# A nanobody against a putative F420-dependent enzyme

A loop phenylalanine was the landmark of this site on the target, a putative F420-dependent enzyme from bacteria. Its ring shared the surface with a proline-containing loop, tyrosines, a tryptophan, an asparagine and a lysine on a helix. The binder was a nanobody (VHH). Every structure and binding effect described here was predicted by computation, not measured.

Target sequence: MILNDTLRQALSSGHLAHLVTLNKDGSPQVSVVWVGLDGDEIVCAHFNLYQKLKNIQRDARVALSMATSGKTNGLDNYLVINGRARITEGGAPELLNQLAQIYIAPGTTYAPDGAPQGYITRITAERIHGNGPWNE

Starting nanobody: EVQLLESGGGEVQPGGSLRLSCAASGFTFSDYAMSWYRQAPGKQREWVSVIFDNGNASYAESVKGRFTISRDNAKNTLYLQMSSLRAEDTAVYYCAKSISDDFGFAADYWGQGTLVTVKP

In silico complex, binder last:
């Protein structure tokens, strides 16, 4: 899915995202992540092969939820994305240091020299909904 | 409430060894990445090592090969085994709890610290 400018601004805004993956028994696993963009992919990074990554390698279906800025019809804006994810190896310190400029402050180095190269989750959106101007 | 209590610091000769311990309480210890930091006099606090909930560990280049981080989740205790100590390792060593295992370099709680002095 090609992301429009309004979605790209929200996904780059520094709001925390909740990433949902499916456990082997089909139950949901929810975690908090920083998100950014790489082209039309939504990306987040990890230093370890966590359960959420193992879940994605088994079943690529994911959901992502984010409270965003502003109100529509008196209610806080939020977006929900259903999509599919893939895992690539390496690049986690670099991505997390880029995201730290937004999520923490300009000039921040979050991941020091010696941090693990880790993994990147890459999400392709398939459906988008929520309260706000997401389907323009 | 979260508590982190370091121990095991002291004076040691160059080339010597020390083992630091950090007793943790007030949270589910096994769910979090745990770290050691140190602060030498007049310097900024610097990261030394991290251990994730699965036991994977990483180290600052200055201590790699000399220090070993470990954890005992049954005892809620973090350890730092220091070997081949040098004068530059003189610092107050702090135990730190991460916000989460996912954010292992973002500490939200710190111990009081334990002083390690390596004699010149």
């Amino acid at each position: 899915m090609i992301l429009n400018d309004t979605l790209r601004q929200a996904l780059s805004s520094g709001h925390l995202a909740h990433l949902v993956t499916l456990n082997k028994d089909g139950s949901p696993q929810v975690s908090v992540v920083w998100v950014g963009l790489d082209g039309d992919e939504i990306v987040c990074a990890h230093f370890n092969l966590y359960q959420k990554l193992k879940n994605i390698q088994r079943d690529a279906r994911v959901a992502l939820s984010m409270a965003t800025s502003g109100k529509t019809n008196g209610l806080d804006n939020y977006l929900v994305i259903n999509g599919r994810a893939r895992i690539t190896e390496g690049g986690a310190p670099e991505l997390l240091n880029q995201l730290a400029q937004i999520y923490i402050a300009p000039g921040t180095t979050y991941a020091p020299d010696g941090a693990p190269q880790g993994y990147i989750t890459r999400i392709t959106a398939e459906r988008i909904h929520g309260n706000g101007p997401w389907n323009e | 409430e979260v508590q982190l209590l370091e121990s095991g610091g002291g004076e040691v000769q160059p080339g010597g060894s020390l083992r630091l311990s950090c007793a943790a309480s007030g949270f589910t210890f096994s769910d979090y990445a745990m770290s050691w930091y140190r602060q030498a006099p007049g310097k900024q606090r610097e990261w030394v090592s991290v251990i994730f909930d699965n036991g994977n560990a990483s180290y600052a280049e200055s201590v790699k090969g000399r220090f070993t981080i470990s954890r005992d989740n049954a005892k809620n205790t973090l350890y730092l085994q220091m070997s081949s100590l040098r004068a530059e390792d003189t610092a107050v060593y702090y135990c730190a709890k991460s916000i989460s295992d996912d954010f292992g370099f973002a500490a939200d709680y710190w111990g009081q610290g334990t002083l390690v002095t390596v004699k010149p």

Numbering runs sequentially along each chain and follows no antibody scheme. At the start, the binder met the target through CDR2, CDR3 and framework residue Trp47. Each candidate was made from the best design so far, called the template, and compared with it.

## 1. F52K

The binder's Phe52, in CDR2, rested against the target's Phe47, Asn48 and Pro116. With lysine in its place, predicted binding was far weaker. No reliable bound arrangement emerged, so there were no new contacts to inspect. Trading an aromatic ring for a charge beside nonpolar residues was probably costly.

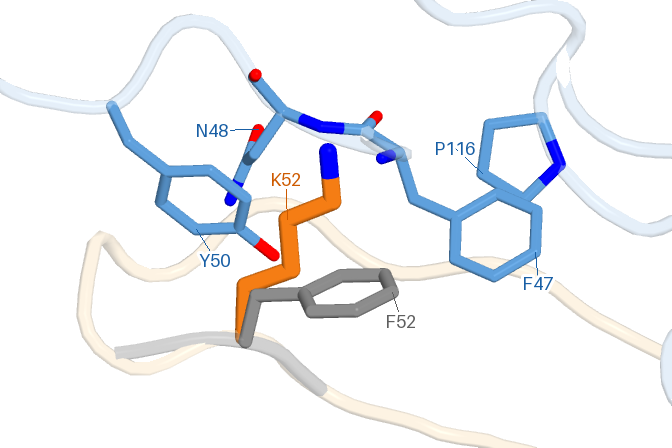
F52K laid onto the template's pose, with the old side chain in gray, the new one in orange, and target residues Phe47, Asn48, Tyr50 and Pro116 in blue. The close-ups each come from a single predicted structure, whose polar contacts are dashed; the text follows the consensus of the predictions, so the two can differ.

## 2. N54D

Asn54 in CDR2, which formed a hydrogen bond with the target's Asn48, became aspartate. Predicted affinity was higher, and this candidate became the template. Asp54 kept the bond, while the binder's Asp101 lost a side-chain hydrogen bond to target Tyr50. A carboxylate may have accepted the bond from Asn48 more strongly than a neutral amide of similar shape.

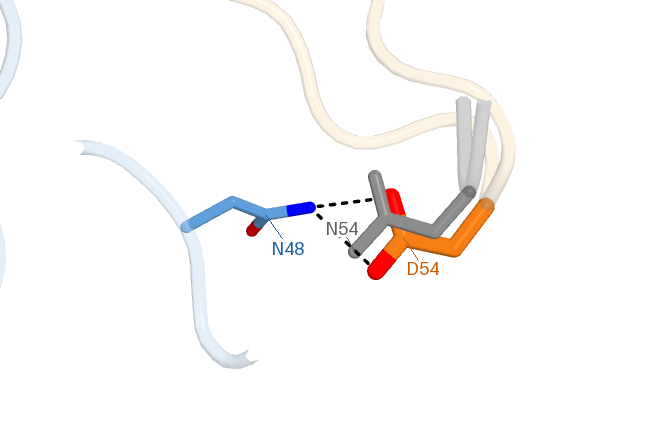
N54D beside the target's Asn48.

## 3. D101I

Asp101 in CDR3 lay against the target's Tyr50 and made a backbone hydrogen bond with it. The modelled interaction got weaker with isoleucine, and the change was dropped. Ile101 only grazed Tyr50. The binder's Phe105 also lost its hold on target Tyr110, although its Trp47 gained contact with target Ala115. The branched side chain may have shifted CDR3, spreading the effect along the loop.

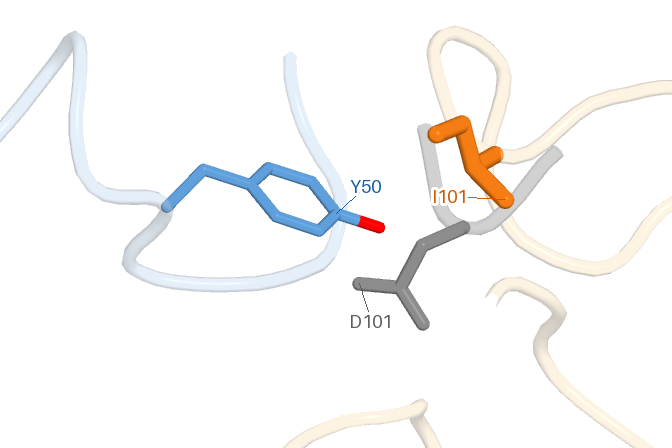
D101I with the target's Tyr50.

## 4. D102Q

Glutamine replaced the binder's Asp102, which had formed a salt bridge with the target's Lys52. This change was expected to reduce affinity and was not kept. Gln102 hydrogen-bonded to Lys52 and the backbone of target Val32, and met target Tyr50 through packing and a backbone hydrogen bond. The binder's Ala106 also reached target Tyr110. These additions apparently could not make up for losing a pair of opposite charges.

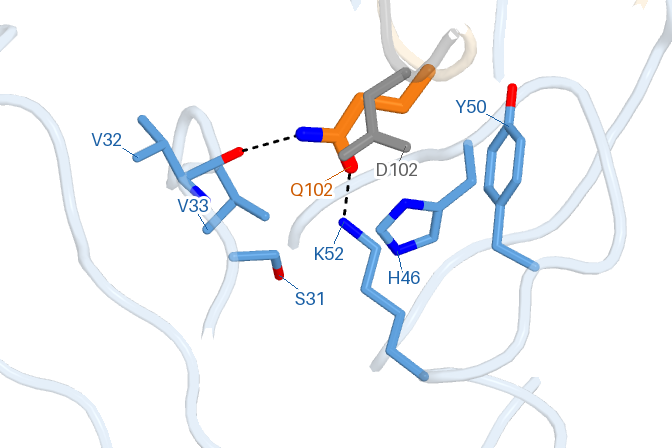
D102Q among target residues Ser31, Val32, Val33, His46, Tyr50 and Lys52.

## 5. F105Y

Phe105 in CDR3 nestled among the target's Phe47, Tyr110, Pro112, Ala115 and Pro116, with a backbone hydrogen bond to Tyr110. The tyrosine candidate was predicted to bind far more weakly, and the template stood. The complex could not be modelled with confidence. Tyrosine adds only a hydroxyl, which suggested that this largely nonpolar pocket lacked either room or a partner for it.

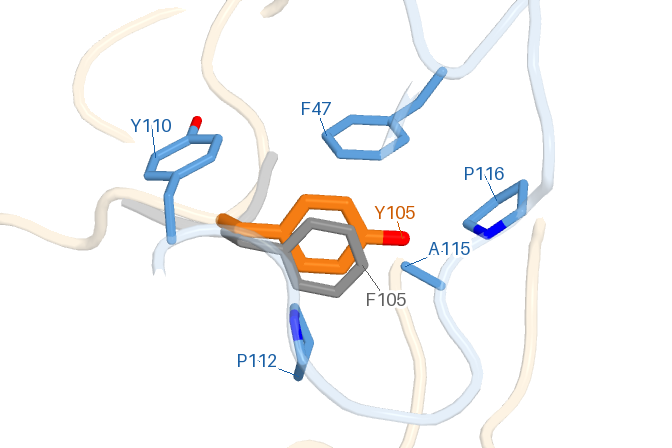
F105Y with target residues Phe47, Tyr110, Pro112, Ala115 and Pro116.

## 6. F52H

Histidine took the place of the binder's Phe52, whose ring had touched target Phe47, Asn48 and Pro116. Predicted affinity was much lower, so phenylalanine stayed. His52 made a hydrogen bond to target Tyr50 but gave up the original packing, and the binder's Phe105 lost contact with Pro116. A smaller, more polar ring seemed a poor match for this patch.

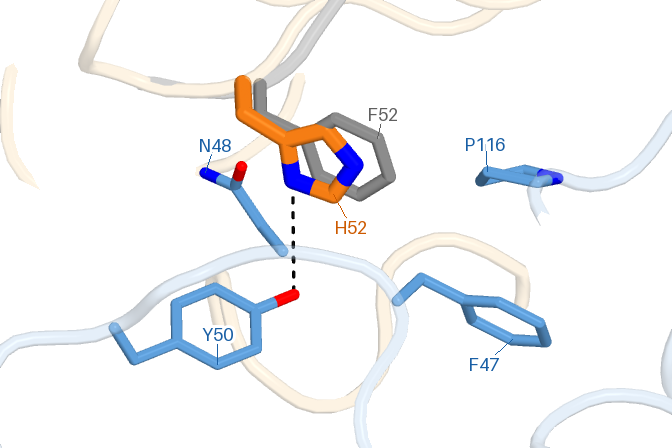
F52H with the target's Phe47, Asn48, Tyr50 and Pro116.

## 7. F52N

This candidate put asparagine where the binder's Phe52 met target Phe47, Asn48 and Pro116. The modelled interaction got far weaker, and the change was set aside. No dependable pose was found. A short amide presumably could not cover the surface that the ring had covered.

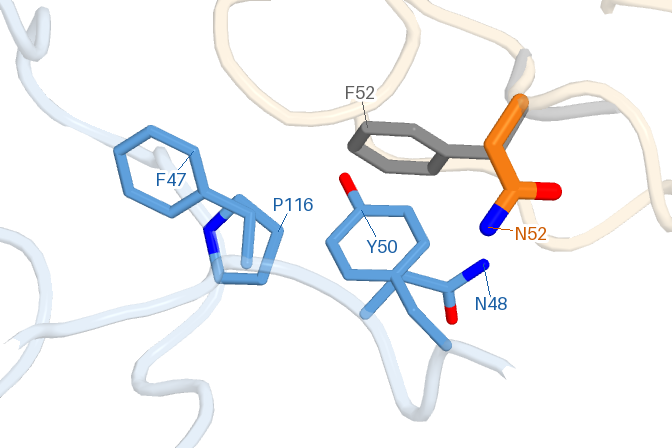
F52N laid onto the template's pose, with target residues Phe47, Asn48, Tyr50 and Pro116.

## 8. F52V

Valine, which is nonpolar and branched, replaced the same binder ring next to target Phe47, Asn48 and Pro116. Predicted binding was much weaker, leaving the template unchanged. The binder's placement was too uncertain to read contacts from. Hydrophobicity alone appeared insufficient here, and the reach and flat face of phenylalanine probably mattered too.

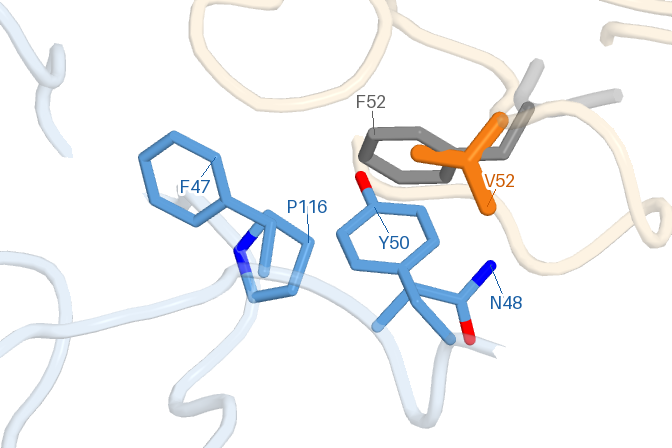
F52V with target residues Phe47, Asn48, Tyr50 and Pro116.

## 9. D53A

Asp53 in CDR2 had no lasting contact with the target. Changing it to alanine was expected to enhance affinity, and D53A joined N54D in the template. Ala53 made no consistent contact either, so the contacts did not explain the gain. Removing a negative charge next to Asp54 may have helped the loop settle.

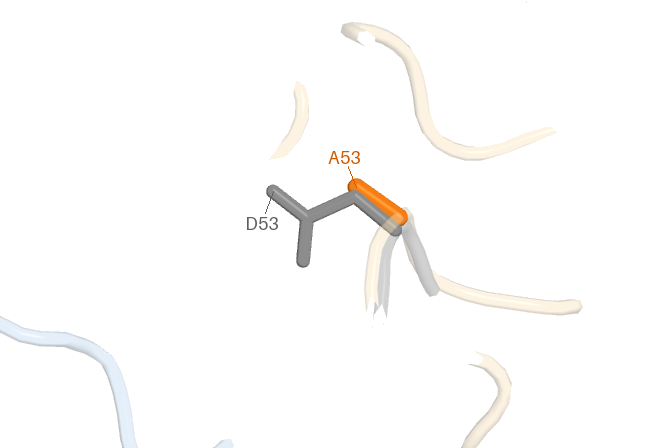
D53A, with no target residue near enough to be drawn.

## 10. F105Y

On the template now carrying Ala53, tyrosine again replaced the binder's Phe105, which sat among target Phe47, Tyr110, Pro112, Ala115 and Pro116. Predicted affinity was far lower, and Phe105 was retained. Once more there was no trustworthy bound structure. The change in CDR2 had evidently done nothing to help this pocket accept a hydroxyl.

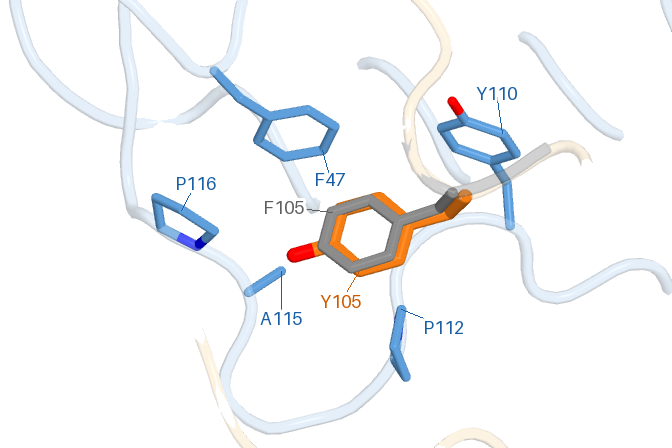
F105Y with the target's Phe47, Tyr110, Pro112, Ala115 and Pro116.

## 11. N56I

Asn56 in CDR2 was hydrogen-bonded to the target's Asn48. With isoleucine there, the nanobody was predicted to bind more weakly, so asparagine remained. Ile56 merely brushed Asn48. A hydrocarbon side chain cannot form hydrogen bonds, and the missing bond was the likely cost.

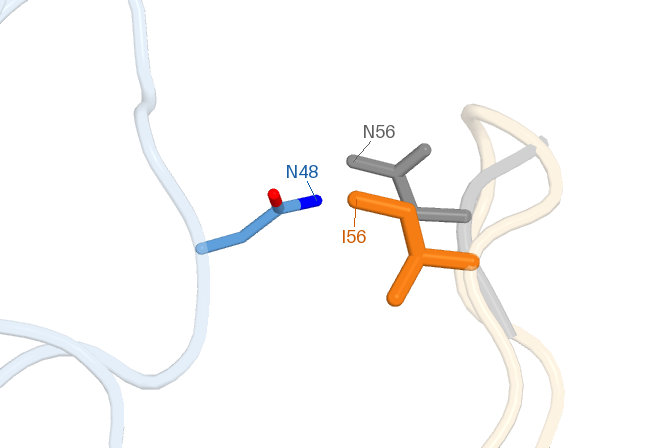
N56I beside the target's Asn48.

## 12. G104R

In this template, Gly104 in CDR3 made only glancing contact with the target's Tyr110. Arginine made the modelled interaction much weaker and was not carried forward. Arg104 lay against target Phe47 and Tyr50, hydrogen-bonded to Tyr50 and made a backbone hydrogen bond to Tyr110. Meanwhile, the binder's Phe105 lost its own backbone bond to Tyr110. Fitting a long, charged side chain here may have disturbed that neighbour and cost more than the new contacts returned.

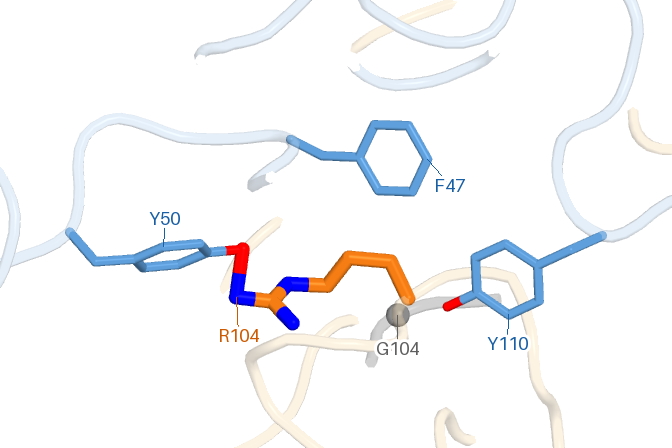
G104R with target residues Phe47, Tyr50 and Tyr110.

## 13. F103V

The binder's Phe103, which leaned on the target's Trp34, became valine. The change was expected to reduce affinity greatly and was discarded. Val103 touched target Tyr110 instead of Trp34, while the binder's Phe105 lost both its packing and its backbone bond with Tyr110. The larger ring probably served both to reach Trp34 and to keep this stretch of CDR3 in position.

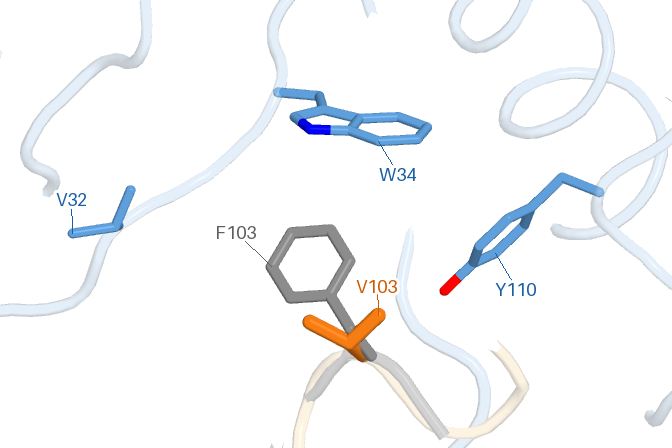
F103V with target residues Val32, Trp34 and Tyr110.

## 14. D102W

Tryptophan replaced the binder's Asp102, the salt-bridge partner of target Lys52. Predicted binding was far weaker, and aspartate stayed. Trp102 pressed against target Ser31 and Tyr50, and the binder's Phe103 and Gly104 gained contacts with target Tyr110. As with glutamine, losing the charge pair seemed to outweigh the additions, and the bulk of tryptophan may have deepened the penalty.

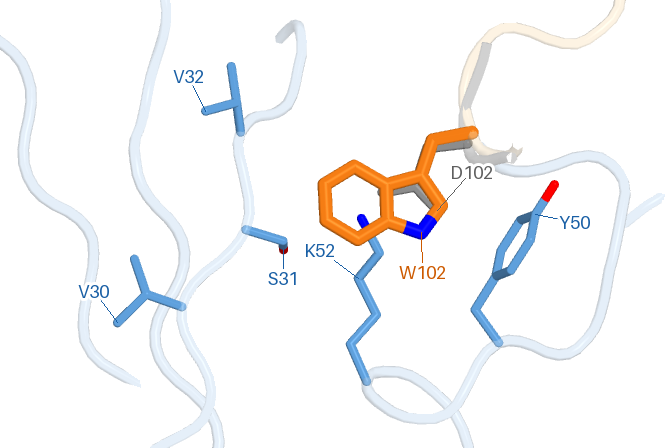
D102W among target residues Val30, Ser31, Val32, Tyr50 and Lys52.

## 15. G104P

Proline replaced the binder's Gly104, which had only skimmed the target's Tyr110. This candidate was predicted to bind more tightly and became the template. Pro104 settled against target Phe47, with no contacts lost elsewhere. Its compact, uncharged ring probably added packing without the disruption seen with arginine. Proline also restricts the backbone, which may have held CDR3 closer to its bound shape.

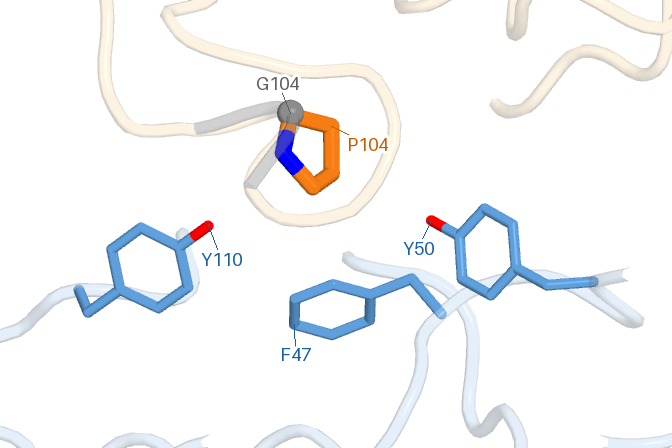
G104P with the target's Phe47, Tyr50 and Tyr110.

## 16. F52N

In the template containing Pro104, the binder's Phe52 touched target Phe47, Asn48, Tyr50 and Pro116. With asparagine substituted, predicted affinity was far lower, and the template was kept. Asn52 packed only against Tyr50. The binder's Asp54 lost its bond to Asn48, while its Asp101 and Phe105 lost packing with Tyr50 and Pro116, respectively. New contacts from binder Asn56 to target Asn48 and from binder Phe103 to target Val32 did not compensate. The ring at position 52 thus appeared to support the seating of both loops.

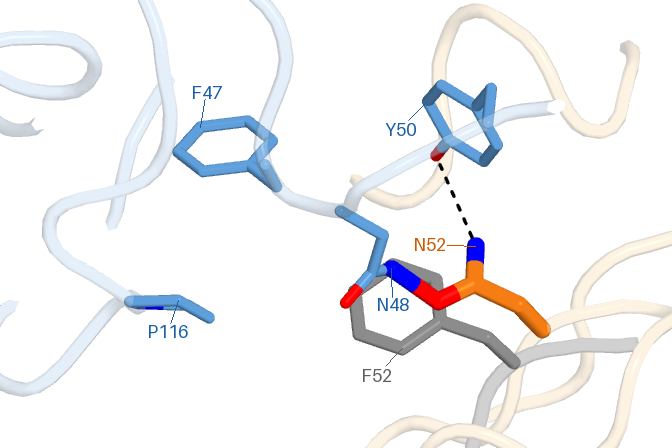
F52N with the target's Phe47, Asn48, Tyr50 and Pro116.

## The best design and what the target wants

The best design carried N54D+D53A+G104P. Its predicted binding was far stronger than that of the starting nanobody, and its interface was modelled with confidence.

Final sequence: EVQLLESGGGEVQPGGSLRLSCAASGFTFSDYAMSWYRQAPGKQREWVSVIFADGNASYAESVKGRFTISRDNAKNTLYLQMSSLRAEDTAVYYCAKSISDDFPFAADYWGQGTLVTVKP

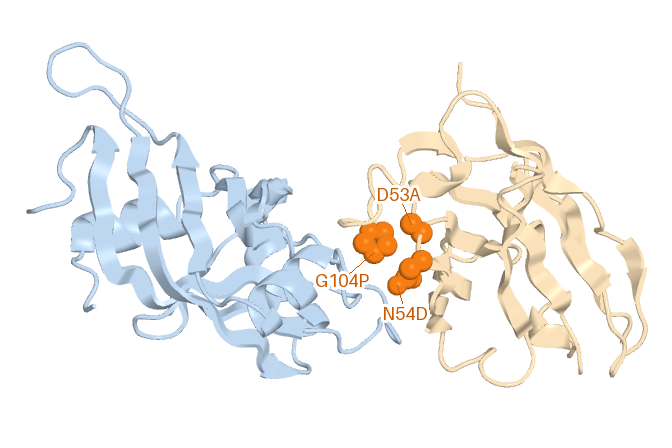
The whole final complex, with the target in pale blue, the binder in pale orange and the side chains changed by N54D+D53A+G104P as orange spheres.

The predictions favored an aromatic core on the binder: Phe52 against target Phe47 and Pro116, Phe103 against target Trp34, and Phe105 between target Phe47 and the loop from Tyr110 to Pro116. Every replacement tried at these positions sharply lowered predicted affinity. The binder's Trp47 and Ser58 also touched that loop but were never varied.

Around this core, the predictions favored matched polar partners. These were the binder's Asp102 opposite target Lys52, its Asp54 and Asn56 bonded to target Asn48, and its Asp101 against target Tyr50. They also preferred a compact proline at binder position 104 and, for reasons the contacts left unclear, alanine over aspartate at 53.

The changes to avoid in the binder, on these predictions, were smaller or more polar residues at 52, a short branched one at 103, a hydroxyl on the ring at 105, a long charged side chain at 104, isoleucine at 56 or 101, and loss of the negative charge at 102. Extra contacts did not improve predicted binding when they came at the expense of the salt bridge or the seating of Phe105.